# A minibinder against para-aminobenzoate/anthranilate synthase component II

The target was bacterial para-aminobenzoate/anthranilate synthase glutamine amidotransferase component II.

Target sequence: MILMIDNYDSFTYNLVQYLSSLNEEVMVYRNDEITIEMIENMNPDIIVISPGPCTPDEAGISKQAVEIFKGRIPILGICLGHQTIGRVFGGNIVKANEPVHGKVHEISHDGKGVFEGLKNPLKVTRYHSLVVEKETLPECLEISAQTKDGEIMGLRHKEYEIEGVQFHPEAILTEMGLEMLRNFLVQAKQRRMK

Starting binder: QIVQVGNFTLPISRESIHNLEEYALEQGVFTPGVEEQIREALRVLLEMLEEGESDEEIAAFIERFVEFVRIHNLDGDEDFAERLLEFLASQ

A model of the two together, with the target as the first chain:
């Protein structure tokens, strides 16, 4: 069972539909409708943190969920969720040079984690005005994907089962977005069986 | 332009793309947000065709498109992707 923390994003249900198509049960709660105690009692197999407006500091329980469940529950962050992961581990969230509203750009990636076995480069859909600052990226995070000019598009924790992508794998114009989600689910399940 | 997706031979043109759009939106049930994504995706497909993208790239895009539309059709028609390919093949 997957817990989706919904940060009031217009397209959260596209993400839910993709995950459900991979035969997963998805429970959706808005970031102000669920508590740490409820998450503890639910004991989800995976936490997914959705896109959303504003910054991680305004995303309700999302930061706290990453802080408390890191190393205990696999966590995937999308757009705002990716930024939330960056912020929790000590990174800075800054304005992008140019805000992006539904543009398709190429990214390169490291072929690991969510990118396992996928073509490189990939075309992805971006909807964001904020990014994780590269210059202050904490040592515990590694860059899994970036644009040609070096803007971070994916992060992975070096120790915990935690990944984030700045772009939208749930968008129709993102190449292999469903496969990225499948990769995370498969790897999280393999980890549990150890 | 003629591309192969699975067992389907697909004539791809401005007209067939337009007809696919009308057919998909008429036959499926979508939220307004998904309808907008369908229109945007088919506009991109037309641009790919007009810019001379390879048959491989166009076929991969169509496979992704029909699967996206099937997944997000609120009617839950599991055969919707195949019906879209059949429709396009008939153009």
């Amino acid at each position: 069972m997957i817990l989706m923390i919904d940060n009031y994003d217009s397209f959260t249900y596209n993400l839910v539909q993709y995950l459900s198509s991979l035969n997963e049960e998805v429970m959706v709660y808005r970031n102000d409708e669920i508590t740490i105690e409820m998450i503890e009692n639910m004991n989800p197999d995976i936490i997914v943190i959705s896109p959303g407006p504003c910054t991680p500091d305004e995303a309700g329980i999302s930061k706290q969920a990453v802080e408390i469940f890191k190393g205990r529950i696999p966590i995937l962050g999308i757009c705002l969720g990716h930024q939330t992961i960056g912020r929790v581990f000590g990174g800075n969230i800054v304005k992008a040079n140019e805000p992006v509203h539904g543009k398709v750009h190429e990214i390169s990636h490291d072929g690991k984690g969510v990118f396992e076995g996928l073509k490189n480069p990939l075309k992805v859909t971006r909807y964001h005005s904020l990014v994780v600052e590269k210059e202050t990226l904490p040592e515990c995070l590694e860059i899994s994907a970036q644009t040609k000019d070096g803007e971070i598009m994916g992060l992975r924790h070096k120790e915990y089962e935690i990944e984030g992508v700045q772009f939208h794998p749930e968008a129709i114009l993102t190449e292999m977005g469903l496969e990225m989600l499948r990769n995370f689910l498969v790897q999280a399940k393999q980890r549990r069986m150890k | 332009q003629i591309v192969q997706v699975g067992n389907f031979t697909l004539p791809i043109s401005r007209e067939s793309i337009h007809n696919l759009e009308e057919y998909a939106l008429e036959q499926g049930v979508f939220t307004p947000g998904v309808e907008e994504q369908i229109r945007e995706a088919l506009r991109v497909l037309l641009e790919m065709l007009e810019e001379g993208e390879s048959d491989e790239e166009i076929a991969a895009f169509i496979e992704r498109f029909v699967e996206f539309v099937r997944i997000h059709n609120l009617d839950g028609d599991e055969d919707f992707a195949e019906r879209l390919l059949e429709f396009l093949a008939s153009q």

Every structure and binding effect described here was predicted by computation rather than measured.

## Helices 2 and 3

The first design combined V34Q and Q37H in binder helix 2 with F68Y and I71F in helix 3, and scored far below the start. Originally, Q37 hydrogen-bonded to the backbone of target I172, while F68 and I71 lay against target Y18. Larger side chains may have crowded this face, but no reliable pose emerged and no single mutation could be blamed.

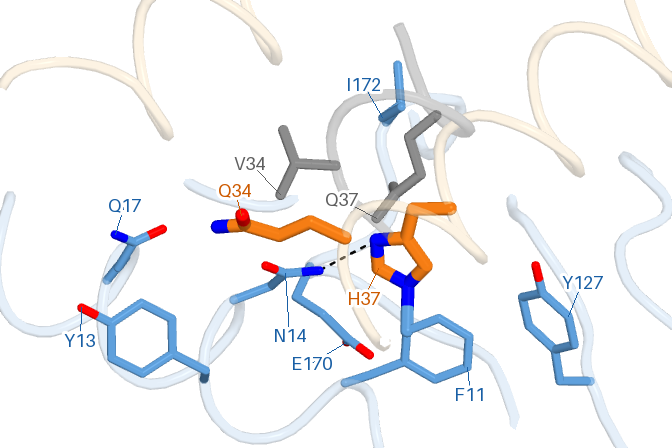
Q37H and V34Q, with old side chains in gray, new ones in orange, and target residues including F11, N14 and I172 in blue. Each close-up shows one of several predicted models, with close polar atoms joined by dashes; some don't hold up in repeat predictions, and the text doesn't count them.

G33L with Q37I, both in helix 2, was also far inferior to the start by the score. G33 had only grazed target F11. Leucine added bulk there, and isoleucine could not supply glutamine's side-chain hydrogen bond. Either might have mattered, but the binder's placement was too uncertain to tell.

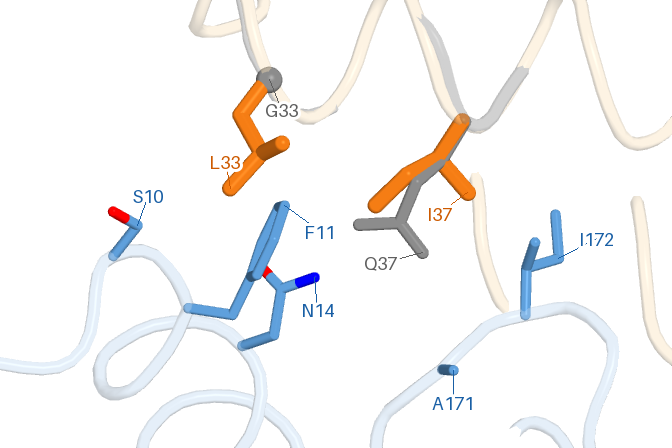
Q37I and G33L, overlaid on the earlier pose, near target S10, F11, N14 and I172.

H72L, in helix 3, scored above the start and became the working design. Histidine had rested against target N14, Q17 and Y18. Leucine met target Y13, N14 and Q17, and its backbone hydrogen-bonded to Y13. Meanwhile, binder Q37 switched its hydrogen bond from target I172 to N14. A nonpolar side chain probably suited the ring of target Y13.

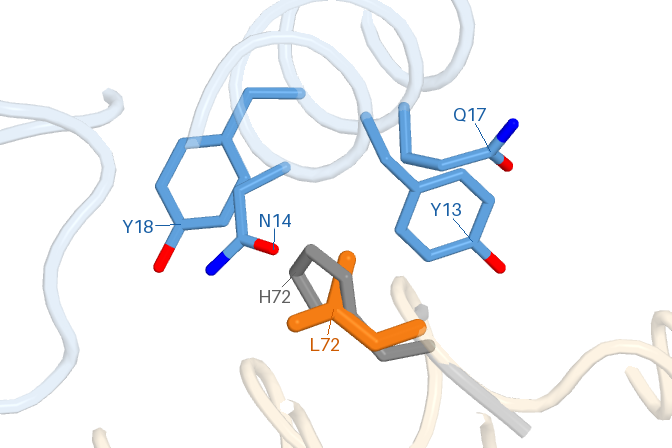
H72L beside target Y13, N14, Q17 and Y18.

Together, F61V, R64F, I71N and L72F in helix 3 scored far below the working design. They replaced residues that had contacted target L173, I172 and E175, as well as the target helix from Y13 to S21. Disturbing both patches may have been too much, although the lack of a dependable pose left the cause open.

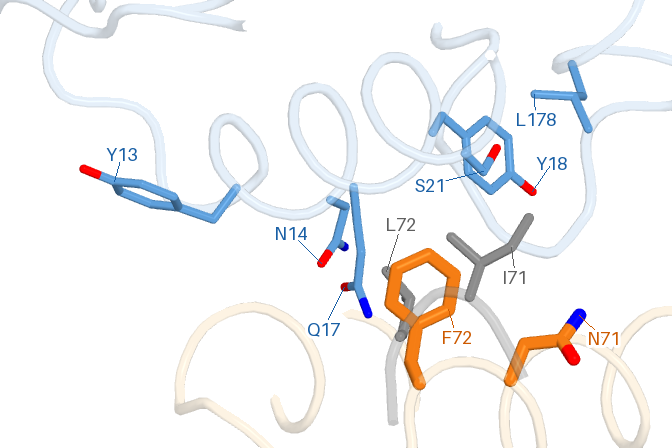
L72F and I71N near target Y13, N14, Q17, Y18 and S21.

By the score, R64M alone was far inferior to the working design. Arginine had hydrogen-bonded to the backbone of target I172 and leaned against E175, whereas methionine only brushed I172. Binder V34, Q37 and V44 also lost contacts, suggesting that arginine's polar tip helped seat both helices.

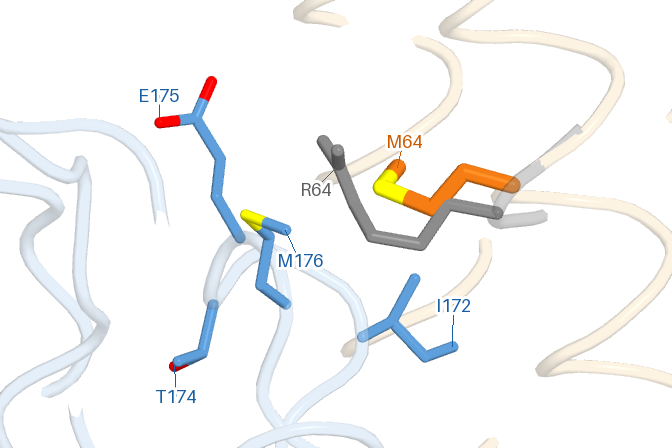
R64M beside target I172, T174, E175 and M176.

## Around target S10–Y18

T31P, in the loop before helix 2, and G33H, within that helix, together scored far above the working design. Neither position had held a steady target contact in that design. Now P31 lay against target Y13, while H33 touched target S10 and Y13 and hydrogen-bonded to N14 and the S10 backbone. The pair seemed to extend the interface, with histidine offering both a ring and polar atoms, though their separate contributions were unknown. Both were carried forward.

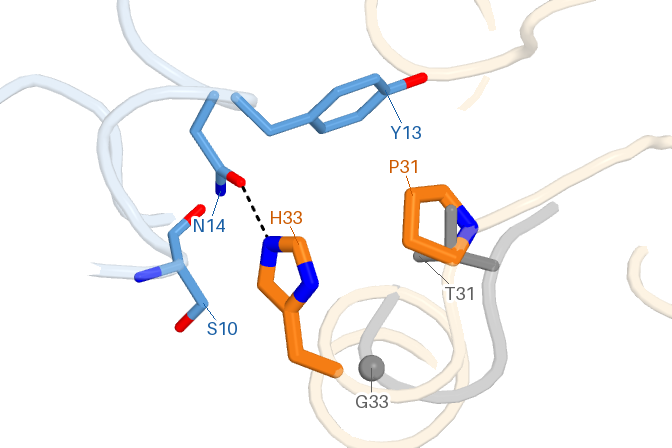
G33H and T31P with target S10, Y13 and N14.

A design carrying H33V and Q37Y scored far below this new working design. Valine lost histidine's hydrogen bonds and scarcely reached target S10. Tyrosine lay against target F11 and N14 but lacked glutamine's bond to N14. Packing apparently could not replace these polar contacts.

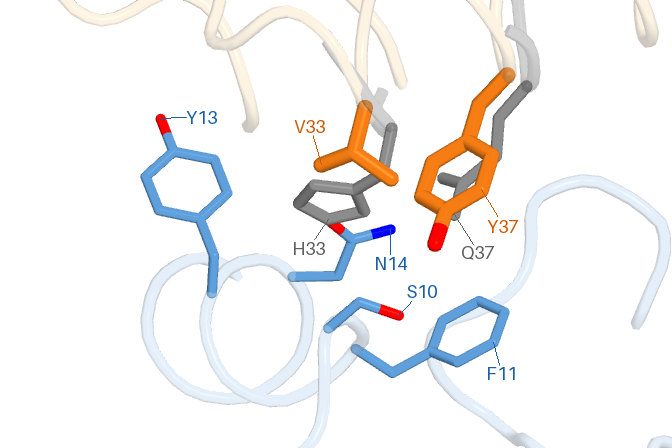
Q37Y and H33V near target S10, F11, Y13 and N14.

The combination of P31R, F61Y, R64A and F68N was inferior to the working design by the score. The binder shifted: R31 hydrogen-bonded to target Y13, N14 and Q17, and N68 to target Y18, I172 and T174, while Y61 met target V104 and K123. However, H33 lost both its hydrogen bonds, and A64 lacked arginine's bond to target I172. The new bonds seemingly did not make up for those displaced.

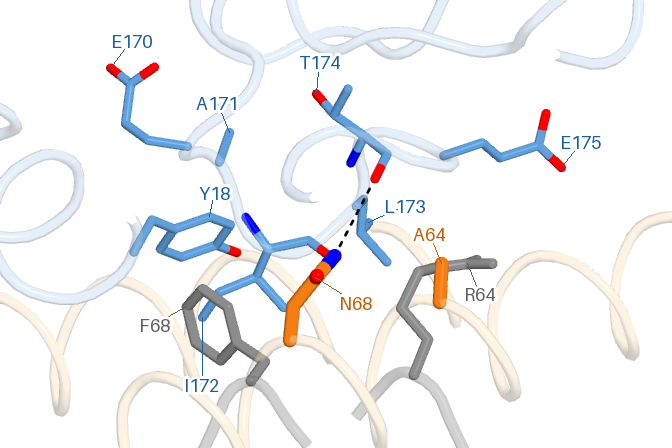
F68N and R64A near target Y18, I172, T174 and E175.

Pairing P31F with Q37V gave a design that scored far below the working one. Neither new residue steadily touched the target, so proline's contact with target Y13 and glutamine's bond to N14 disappeared. Binder H33 also left target S10. The added hydrophobic surface apparently found no partner.

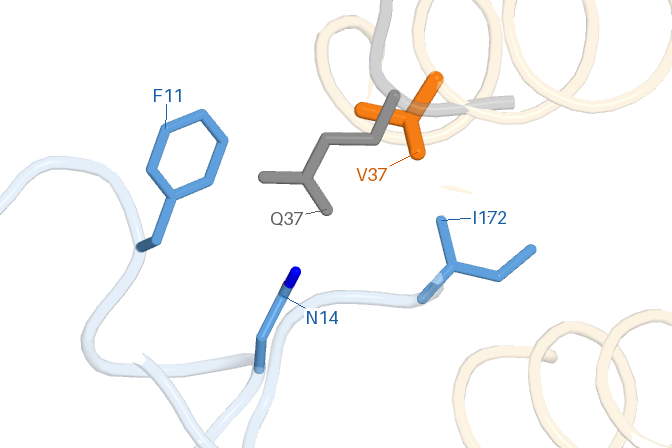
Q37V with target F11, N14 and I172.

H33S and V34W in helix 2, with F65I and F68W in helix 3, proved far inferior to the working design by the score. I65 met target I172, and W68 retained contact with target Y18 and I172. But S33 touched target F11 without histidine's hydrogen bonds, and W34 lost valine's contact with target Y13. These losses pointed toward helix 2, although no mutation was isolated.

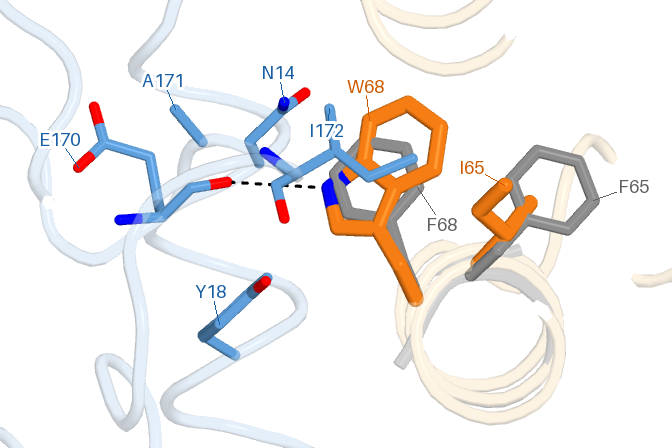
F68W and F65I near target N14, Y18 and I172.

## Between target N14 and I172, and the flanking surfaces

The next design carried F8Y in strand 2, Q37E and A41G in helix 2, and V66A in helix 3. It scored above the working design and replaced it. E37 kept the hydrogen bond to target N14, added one to the I172 backbone and lay against F11. G41 made lighter contact with target I172 than alanine had, and positions 8 and 66 had no steady target contact before or after. Glutamate's bridge between the target's helix and loop was a plausible explanation, but the gain belonged to the four mutations together.

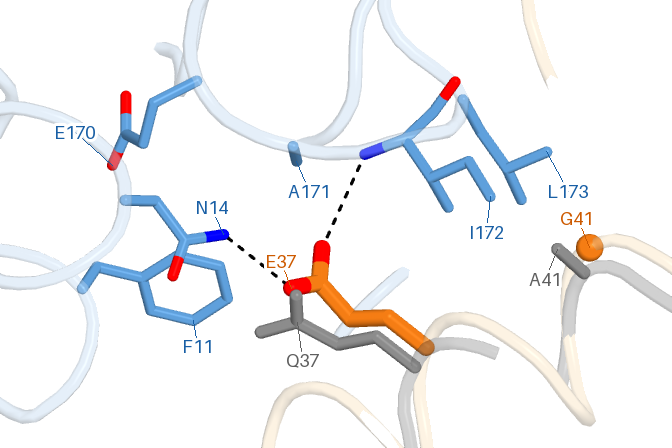
Q37E and A41G near target F11, N14, I172 and L173.

E67R, in helix 3, scored about level with the working design and was not kept. Glutamate had made no lasting target contact, while arginine reached target L178 and formed a salt bridge with E179. Competition from water may have limited the value of this charge pair.

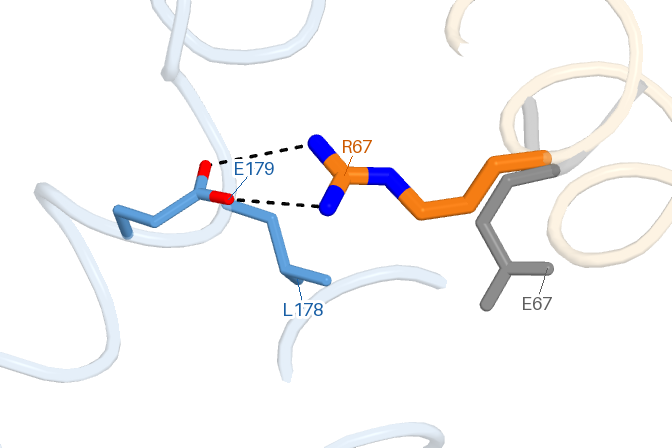
E67R beside target L178 and E179.

With L72Q at the end of helix 3 and N73Y in the following loop, the binder scored far below the working design. Q72 made backbone hydrogen bonds to target Y13 and Q17 but gave up leucine's packing against Y13 and Y18. Y73 merely skimmed target Q17. Losing nonpolar contact with the two target tyrosines was a likely cost, though N73Y could have contributed.

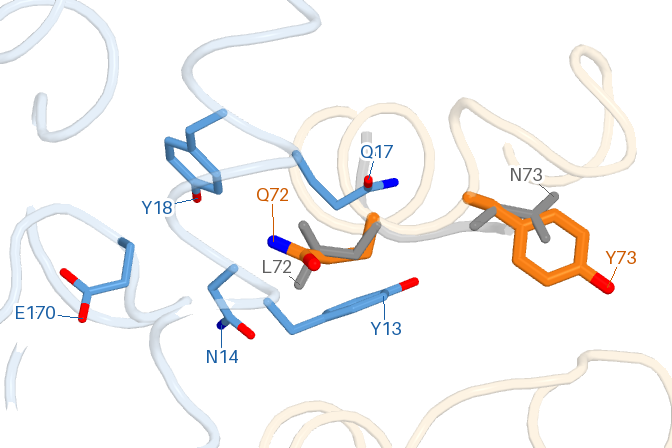
L72Q and N73Y near target Y13, N14, Q17 and Y18.

On its own, E37F was far inferior to the working design by the score. It yielded no trustworthy pose. Phenylalanine's bulky ring could not reproduce glutamate's hydrogen bonds to target N14 and I172, supporting the inference that this site needed a polar partner.

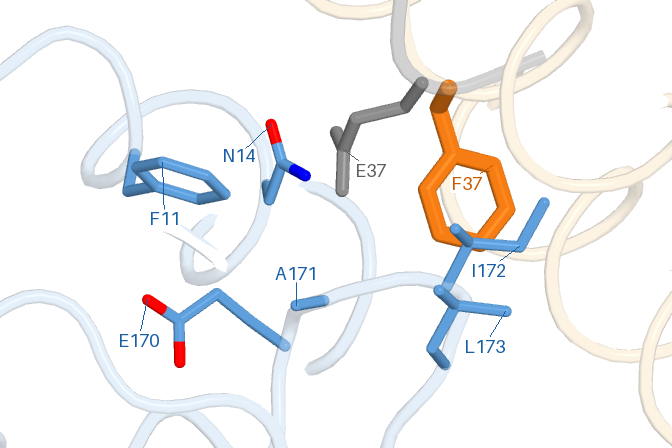
E37F, overlaid on the earlier pose, near target F11, N14 and I172.

When E67R was combined with E86A in helix 4, the design scored roughly even with the working one, and neither mutation was retained. R67 again met target L178 and E179, while position 86 stayed out of steady contact. The added salt bridge again brought no clear gain in predicted binding.

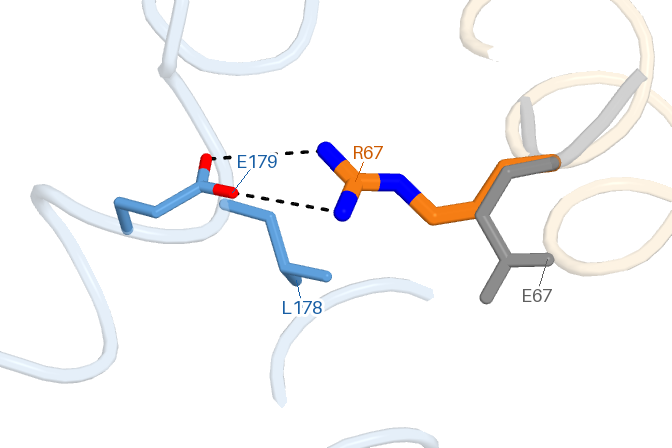
E67R with target L178 and E179.

## The whole interface

The best design carried F8Y, T31P, G33H, Q37E, A41G, V66A and H72L. It scored far above the start, and its interface was predicted with confidence.

Final binder: QIVQVGNYTLPISRESIHNLEEYALEQGVFPPHVEEEIREGLRVLLEMLEEGESDEEIAAFIERFAEFVRILNLDGDEDFAERLLEFLASQ

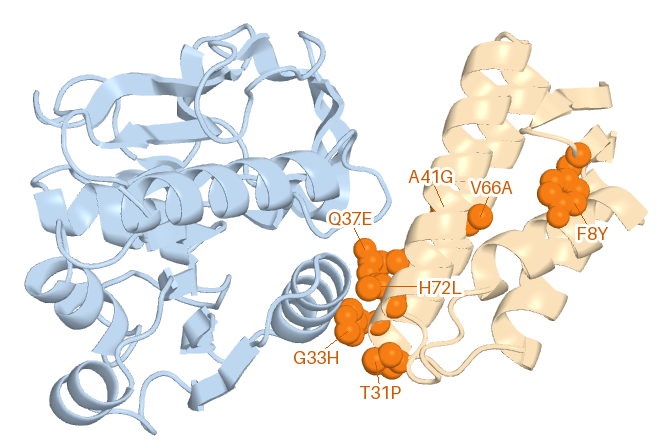
The final complex, with the target in pale blue, the binder in pale orange and side chains that differ from the start as orange spheres.

The predictions favored a binder that combined nonpolar cover with a few well-placed hydrogen bonds. Binder P31, V34, L72 and L74 gathered around target Y13, while F68, I71 and L72 covered target Y18. At position 72, leucine was preferred to histidine. On the target loop, I172 met the binder's aromatic F65 and F68, and L173 met its hydrophobic V44 and F61.

The favored polar residues were histidine at 33, bonding to target S10 and N14; glutamate at 37, bridging target N14 and I172; and arginine at 64, reaching the target loop's backbone, at T174 in the final model.

The predictions argued against hydrophobic or aromatic residues at 37 and methionine at 64. Less certainly, because those mutations came in groups, they also disfavored replacing P31, H33 or L72. New contacts offered little when they lay at the edge, as with R67, or came at the expense of the established hydrogen bonds.